# A nanobody against the helix and strand edge of acylphosphatase

The nanobody covers a patch of bacterial acylphosphatase where a helix runs alongside a β-strand. The helix presents lysine and histidine side chains, while the strand offers leucine, phenylalanine, methionine and backbone groups available for hydrogen bonding.

Target sequence: MEKVLYKIVVKGKVQGVWFRKYTFNEATRLGIKGFVKNEINNTVYIEAEGTLTTLNEFVKWLHKGSPLSKVSLVTFEMDKLKYYKNFEIYS

Starting nanobody: QVQLQESGGGLVQAGSSLRLACAATGSILSIVSMGWYRQAPGKQRGMVAIIWSEDILSYADSVKGRFTISRDNAKNTVYLQMNSLKPEDTATYYCHAHILIREGGRPGLRDYWGQGTQVTVSS

In silico complex, binder last:
Amino acid sequence: MEKVLYKIVVKGKVQGVWFRKYTFNEATRLGIKGFVKNEINNTVYIEAEGTLTTLNEFVKWLHKGSPLSKVSLVTFEMDKLKYYKNFEIYS
Amino acid sequence: QVQLQESGGGLVQAGSSLRLACAATGSILSIVSMGWYRQAPGKQRGMVAIIWSEDILSYADSVKGRFTISRDNAKNTVYLQMNSLKPEDTATYYCHAHILIREGGRPGLRDYWGQGTQVTVSS
């Protein structure tokens, strides 16, 4: 099946709530490669590579987020693969 | 280009129903997700319901069991059936979609917003 890259922005109460750790766990469960990081503007930025089916399940989960988070918006766009080998938490 | 057009809002009494529609028009290759967000004055915009390309559904907890999202793929249109409306449902409802389009001879994925439709539920 064809893989794609999603570039994802998550807005809301999403920093200081273990969001990146829960994102790492969900990405690992789905076999998604890429990274998650906090941004200076209090959002979370994610690059995620996988099949369309797994990526759509992943972004659906992102609307829920970690237990203490309050996600107000998830947006994403497609881009060229960068061929990530792992999923990583960036600072 | 791509436009989202909402319809079906209005003023109703508590306990009533409304049905919102959102039609996507333009040069569309496919729709990845389409659904509804709402915003009351002084509140953050929040997800209400989303339908995904494989008929996977997402609902906010506050609307589960009362609201139903559905779609007509032939018309690129989603519907939000809102039953048992409460004053707390009063908000501007915005259609939001992630749509695959043709950009310079290749696919591109973008998100789009409608202009919003007002839903007011009086007690």
């Amino acid at each position: 099946m064809e893989k794609v890259l999603y570039k994802i922005v998550v807005k809301g109460k999403v920093q200081g709530v273990w969001f990146r750790k829960y994102t790492f766990n969900e990405a690992t469960r789905l076999g998604i490669k890429g990274f998650v990081k906090n941004e200076i503007n209090n959002t979370v930025y994610i690059e995620a590579e996988g099949t369309l089916t797994t990526l759509n399940e992943f972004v659906k989960w992102l609307h829920k987020g970690s237990p203490l988070s309050k996600v107000s918006l998830v947006t994403f766009e497609m881009d060229k693969l960068k061929y990530y080998k792992n999923f990583e938490i960036y600072s | 280009q791509v436009q989202l057009q909402e319809s079906g809002g209005g003023l109703v009494q508590a306990g009533s129903s409304l049905r919102l529609a959102c039609a996507a028009t333009g040069s569309i290759l496919s729709i990845v997700s389409m659904g509804w967000y709402r915003q009351a004055p002084g509140k953050q915009r929040g997800m209400v319901a989303i339908i995904w390309s494989e008929d996977i559904l997402s609902y906010a907890d506050s609307v589960k069991g009362r609201f139903t999202i559905s779609r007509d793929n032939a018309k690129n249109t989603v519907y939000l059936q809102m039953n048992s409306l409460k004053p707390e449902d009063t908000a501007t409802y915005y259609c939001h979609a992630h749509i695959l389009i043709r950009e310079g001879g290749r696919p591109g994925l973008r998100d789009y917003w409608g202009q919003g439709t007002q839903v007011t539920v009086s007690s």

Numbering is sequential along each chain and follows no antibody scheme. All structures and binding outcomes here are computed predictions, with no measured affinities behind them.

At the start, the nanobody's CDR2 meets the target helix: Ile50 rests on His63, Ile56 on Lys60, and Trp52 spans Asn56, Val59, Lys60, His63 and the strand's Phe76. Binder residues Val32, His98 and Leu109 also gather around Phe76, while framework residues Tyr37 and Trp113 cover target Leu73. Each step edits the current lead, the best nanobody so far, and is judged against it.

## Step 1: Asp111Pro

The predicted outcome of Asp111Pro for engagement of the target is an improvement. In CDR3, Asp111 lies against target Thr75, whereas proline only grazes Phe76 and Glu77. Nearby, binder Leu109 gains a backbone-to-backbone hydrogen bond with target Met78 and loses contact with Glu77, while binder Trp52 leaves Phe76. Proline restricts the backbone, so it may hold the loop in a shape that suits the strand. This becomes the current lead.

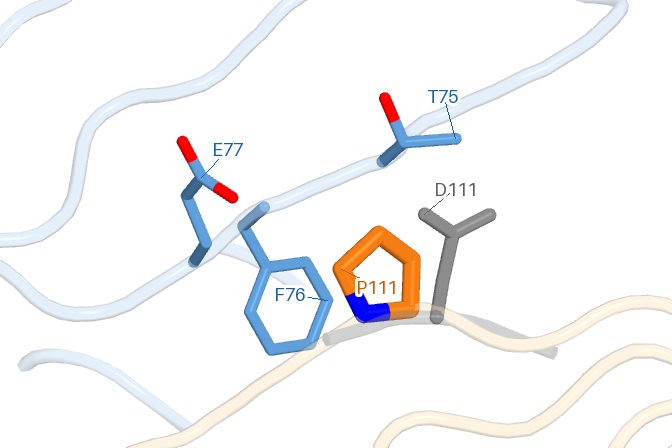
Asp111Pro beside target Thr75, Phe76 and Glu77, with the old side chain gray, the new one orange and target residues blue. Each close-up shows one of several predicted models, with close polar atoms joined by dashes; the text goes by what most predictions agree on, which may be fewer bonds.

## Step 2: Arg106Lys

With Arg106Lys, the binder is predicted to bind about as strongly as the current lead. Arg106 in CDR3 leans on target Lys80, bringing two positive charges together; lysine makes no lasting contact. Losing the contact and easing the repulsion may cancel, or neither may matter much. Arg106 stays.

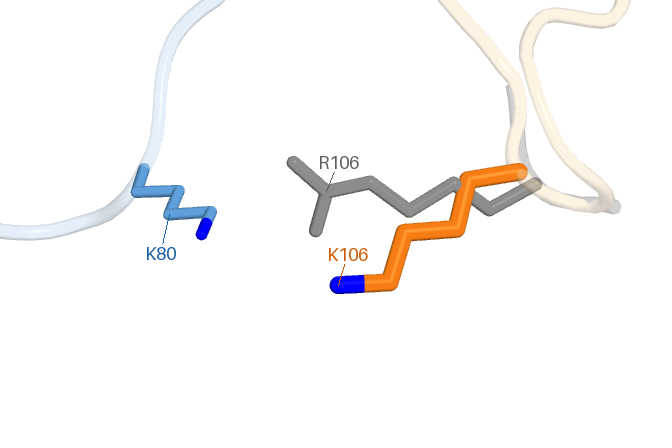
Arg106Lys with target Lys80.

## Step 3: Ile50Gln

Owing to Ile50Gln, the modelled complex weakens. Isoleucine in CDR2 sits against the ring of target His63, which glutamine hardly touches. A flexible, polar side chain is probably a poorer partner for that ring than a branched hydrocarbon. The edit is dropped.

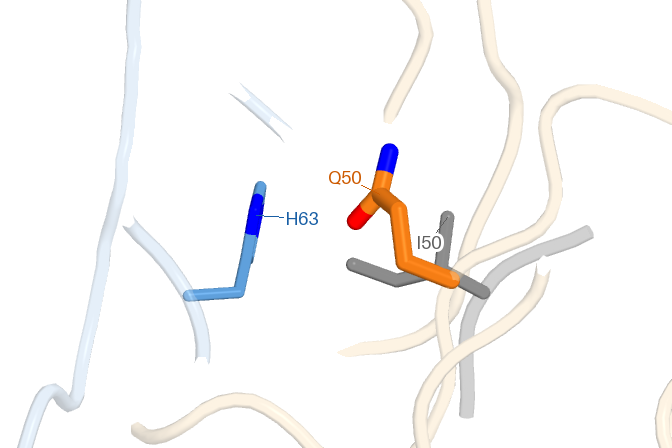
Ile50Gln with target His63.

## Step 4: Ile50Thr

In this model, Ile50Thr appears to leave the binder worse at binding the target. Threonine keeps the β-branch but is shorter and more polar, and it has no steady hold on target His63. Binder Trp52 gains contacts with target Asn56 and Phe76, evidently without making up the difference. Branching alone seems insufficient, and Ile50 stays.

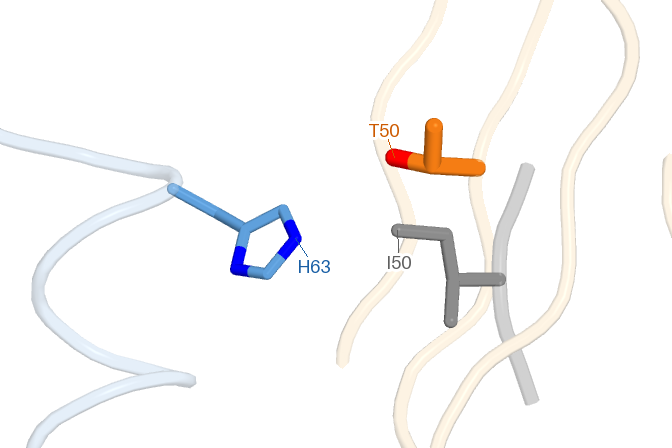
Ile50Thr with target His63.

## Step 5: Glu54Asp

The computed outcome of Glu54Asp is a large improvement in binding. Glutamate at this CDR2 position has no regular partner, but aspartate forms a salt bridge with Lys60 on the target helix. The charge is unchanged, so the likely explanation is geometry: with one methylene fewer, the carboxylate is less mobile and better placed to meet the lysine. Asp54 is carried forward.

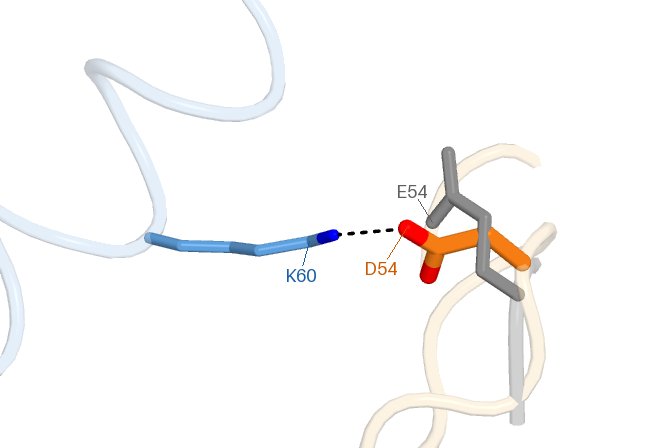
Glu54Asp with target Lys60.

## Step 6: Gly108Ile

The Gly108Ile variant is expected to bind about as well as the current lead. Glycine in CDR3 only brushes target Met78, and the much larger isoleucine does no more. Binder Pro111 settles against target Glu77 without evident benefit. Gly108 stays.

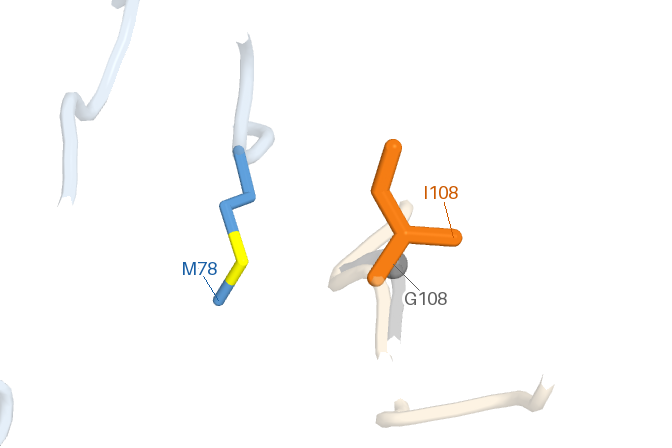
Gly108Ile with target Met78.

## Step 7: Leu109Asn

With Leu109Asn, the predicted complex weakens greatly. Leucine in CDR3 nestles among target Tyr6, Phe76 and Met78. Asparagine still contacts the latter two, keeps the backbone bond to Met78 and hydrogen bonds to Tyr6. That new bond probably cannot repay the cost of stripping water from an amide in such nonpolar surroundings. The edit is dropped.

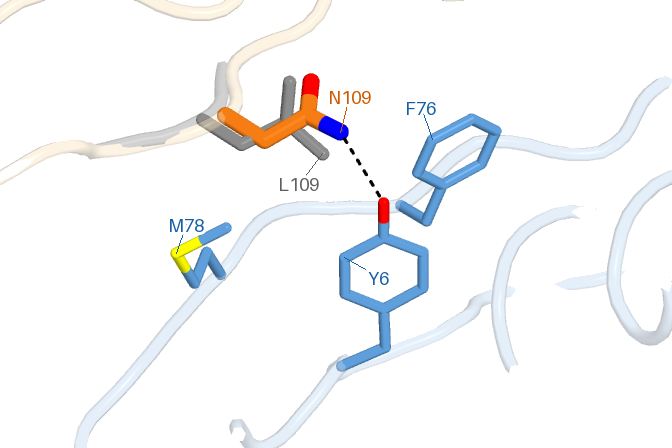
Leu109Asn with target Tyr6, Phe76 and Met78.

## Step 8: Leu109Val

As modelled, Leu109Val leaves the binder no better or worse at binding. Like leucine, valine touches target Tyr6, Phe76 and Met78 and keeps the backbone hydrogen bond. The patch seems to accept a smaller side chain that remains hydrophobic. The current lead is unchanged.

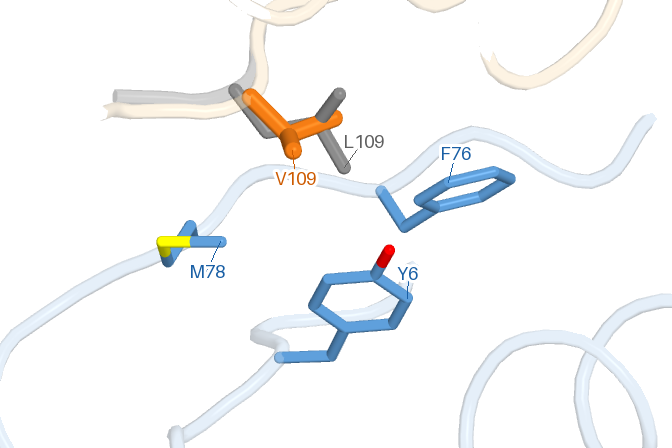
Leu109Val with target Tyr6, Phe76 and Met78.

## Step 9: Leu109Arg

The predicted result of Leu109Arg is a large loss of binding. The variant cannot be placed reliably on the target, so there are no new contacts to interpret. A long, charged side chain presumably fits badly where leucine meets target Tyr6, Phe76 and Met78. The edit is not kept.

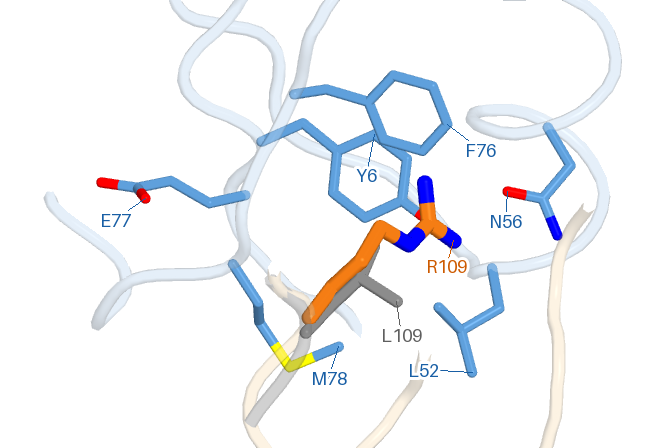
Leu109Arg laid onto the earlier design's pose, with target Tyr6, Leu52, Asn56, Phe76, Glu77 and Met78.

## Step 10: Ile50Gln

Evaluated again, now alongside Asp54, Ile50Gln is predicted to bind more weakly than the current lead. This time glutamine hydrogen bonds to target His63 in place of isoleucine's packing, and the backbone bond between binder Met47 and target Ser72 disappears. Taken together, the variants suggest that position 50 does better meeting the histidine with a nonpolar surface. Ile50 stays.

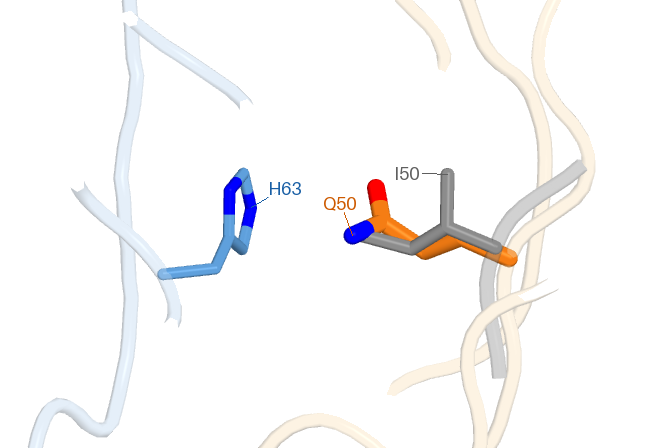
Ile50Gln beside target His63.

## Step 11: Val32Asn

After Val32Asn, the modelled complex holds about as well as before. This CDR1 residue trades a nonpolar contact with target Phe76 for a hydrogen bond to Asn56 on the target helix. The two may be of similar worth, and the current lead keeps valine.

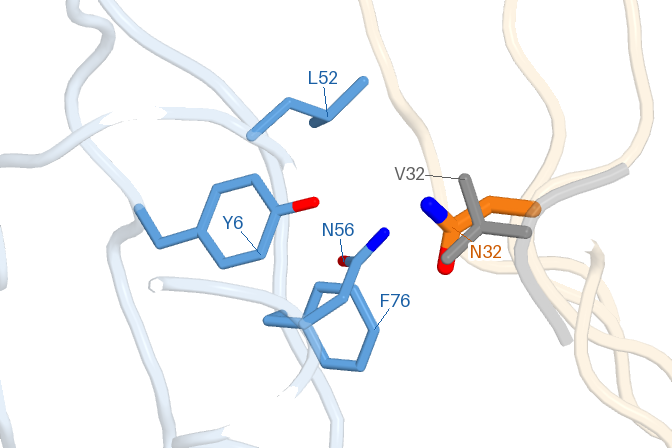
Val32Asn with target Tyr6, Leu52, Asn56 and Phe76.

## Step 12: Gly108Asp

In this model, Gly108Asp appears to leave binding much as it is. Aspartate, like glycine, only skims target Met78. Since neither hydrophobic bulk nor negative charge makes a clear difference, this side chain probably lies at the margin of the interface. The edit is dropped.

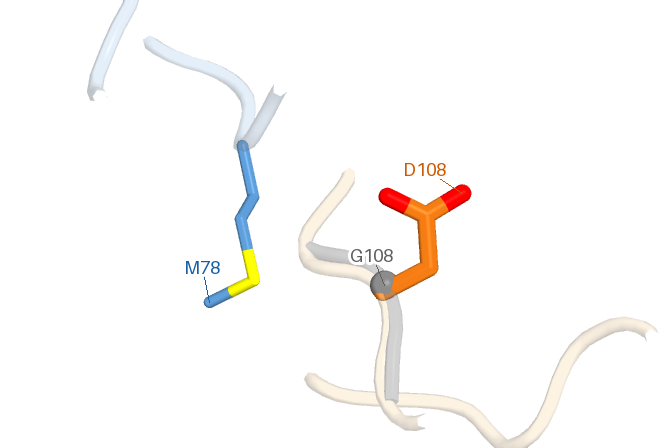
Gly108Asp with target Met78.

## Step 13: Ser58Ile

The outcome of Ser58Ile is an improvement in predicted binding. Serine in CDR2 makes no consistent contact, whereas isoleucine lies against target His63. Binder Trp52 gives up His63 and picks up target Asn56 and Phe76. The added hydrocarbon plausibly covers the histidine and frees the tryptophan to bridge helix and strand. This becomes the current lead.

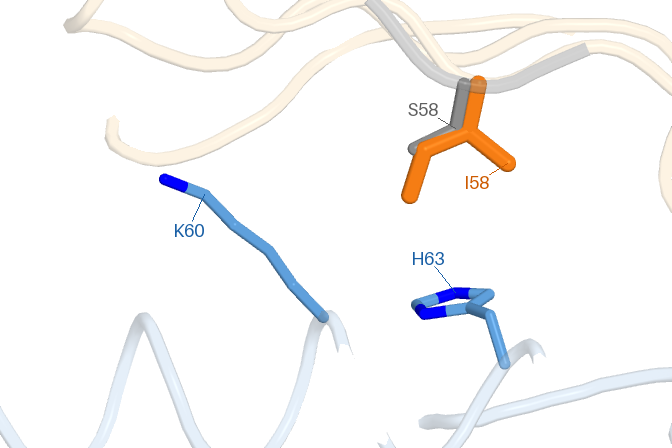
Ser58Ile with target Lys60 and His63.

## Step 14: Ser33Glu + Asp54Trp

With Ser33Glu + Asp54Trp, the binder is predicted to bind far more weakly than the current lead. In CDR1, Ser33 grazes target Phe76, and glutamate makes only glancing contact with Phe76 and His63. Trp54 rests on target Asn56; it removes aspartate's close approach to the like-charged Glu57, but also the salt bridge to Lys60. Binder Trp52 exchanges Phe76 for His63.

The lost bridge is a likely contributor, given step 5, but the effects of the two edits cannot be separated. Neither is kept.

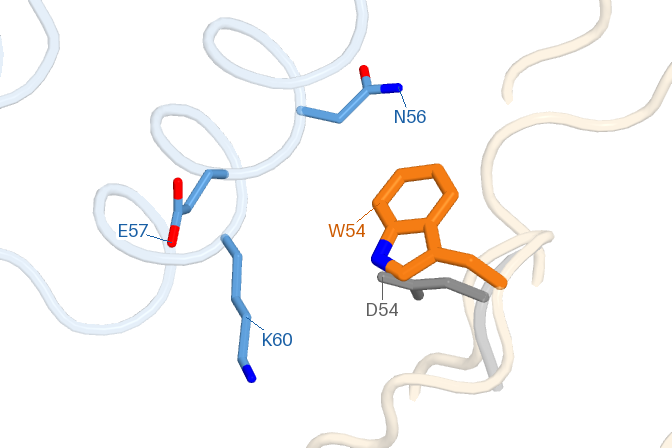
Asp54Trp with target Asn56, Glu57 and Lys60.

## Step 15: Ile56Val + Leu109Val

Owing to Ile56Val + Leu109Val, the modelled complex strengthens. Val56 in CDR2 keeps isoleucine's contact with target Lys60. Val109 lets go of target Tyr6 but retains Phe76, Met78 and the backbone bond, and binder His98 gains a hydrogen bond to target Thr75.

The smaller side chains may let the loops seat better. Leu109Val alone makes no clear difference on an earlier lead, and Ile56Val is untested alone, so the gain belongs to the pair. Both are carried forward.

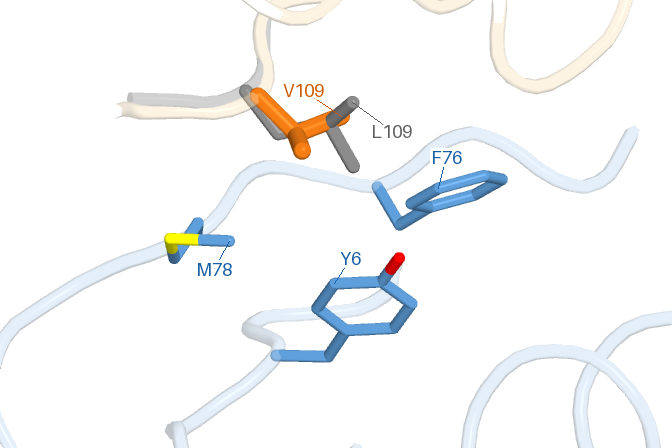
Leu109Val beside target Tyr6, Phe76 and Met78.

## Step 16: Pro111Leu

In this model, Pro111Leu appears to leave the binder worse at binding. Proline only brushes target Thr75, Phe76 and Glu77, while leucine presses against Thr75 and Glu77 and adds a backbone hydrogen bond to Glu77. However, binder His98 loses its bond to Thr75. Both aspartate and leucine make closer contact than proline yet fare worse, which suggests that this position matters mainly for loop shape. Pro111 stays.

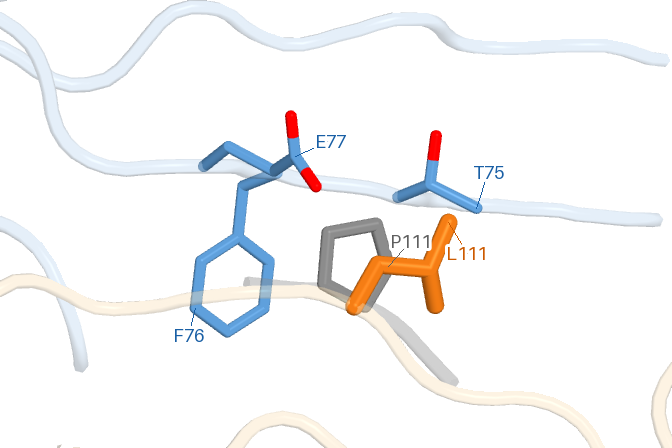
Pro111Leu with target Thr75, Phe76 and Glu77.

## The best design and what the target wants

The best of the series comes from step 15 and carries Glu54Asp + Ile56Val + Ser58Ile + Leu109Val + Asp111Pro. It is predicted to bind far better than the start, and its interface is modelled with confidence.

Final nanobody: QVQLQESGGGLVQAGSSLRLACAATGSILSIVSMGWYRQAPGKQRGMVAIIWSDDVLIYADSVKGRFTISRDNAKNTVYLQMNSLKPEDTATYYCHAHILIREGGRPGVRPYWGQGTQVTVSS

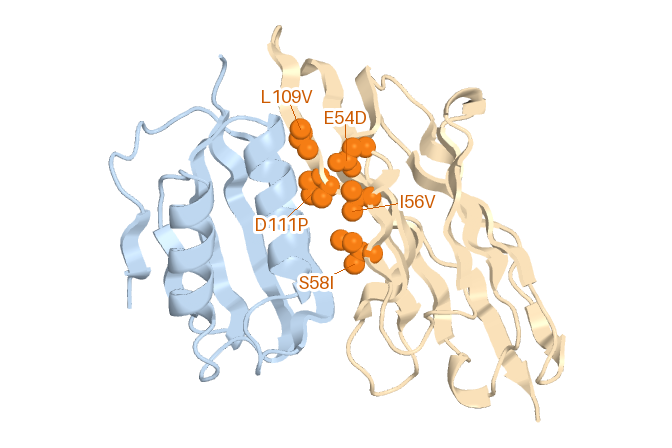
The whole final complex, with the target pale blue, the binder pale orange and side chains that differ from the start as orange spheres.

On the helix, the predictions favor a short acid at binder position 54 to pair with target Lys60, and aliphatic side chains at 50 and 58 against target His63. Binder Val56 flanks the lysine, and Trp52 reaches from the helix to target Phe76.

Along the strand, they favor leucine or valine at binder position 109, against target Phe76 and Met78, with its backbone bonded to Met78 and proline nearby at 111. Binder His98 and Met47 add hydrogen bonds to the strand, and Tyr37 and Trp113 cover target Leu73, although, as with Trp52, no edit tests their importance. Binder positions 32, 106 and 108 tolerate the substitutions tried without gaining from them.

The predictions argue against polar replacements at 50, an amide or positive charge at 109, replacing Pro111 and, with less direct evidence, putting a bulky aromatic at 54. An extra hydrogen bond is a poor reason to give up a fitting side chain: at 50, 109 and 111, variants that gain one are still predicted to bind more weakly.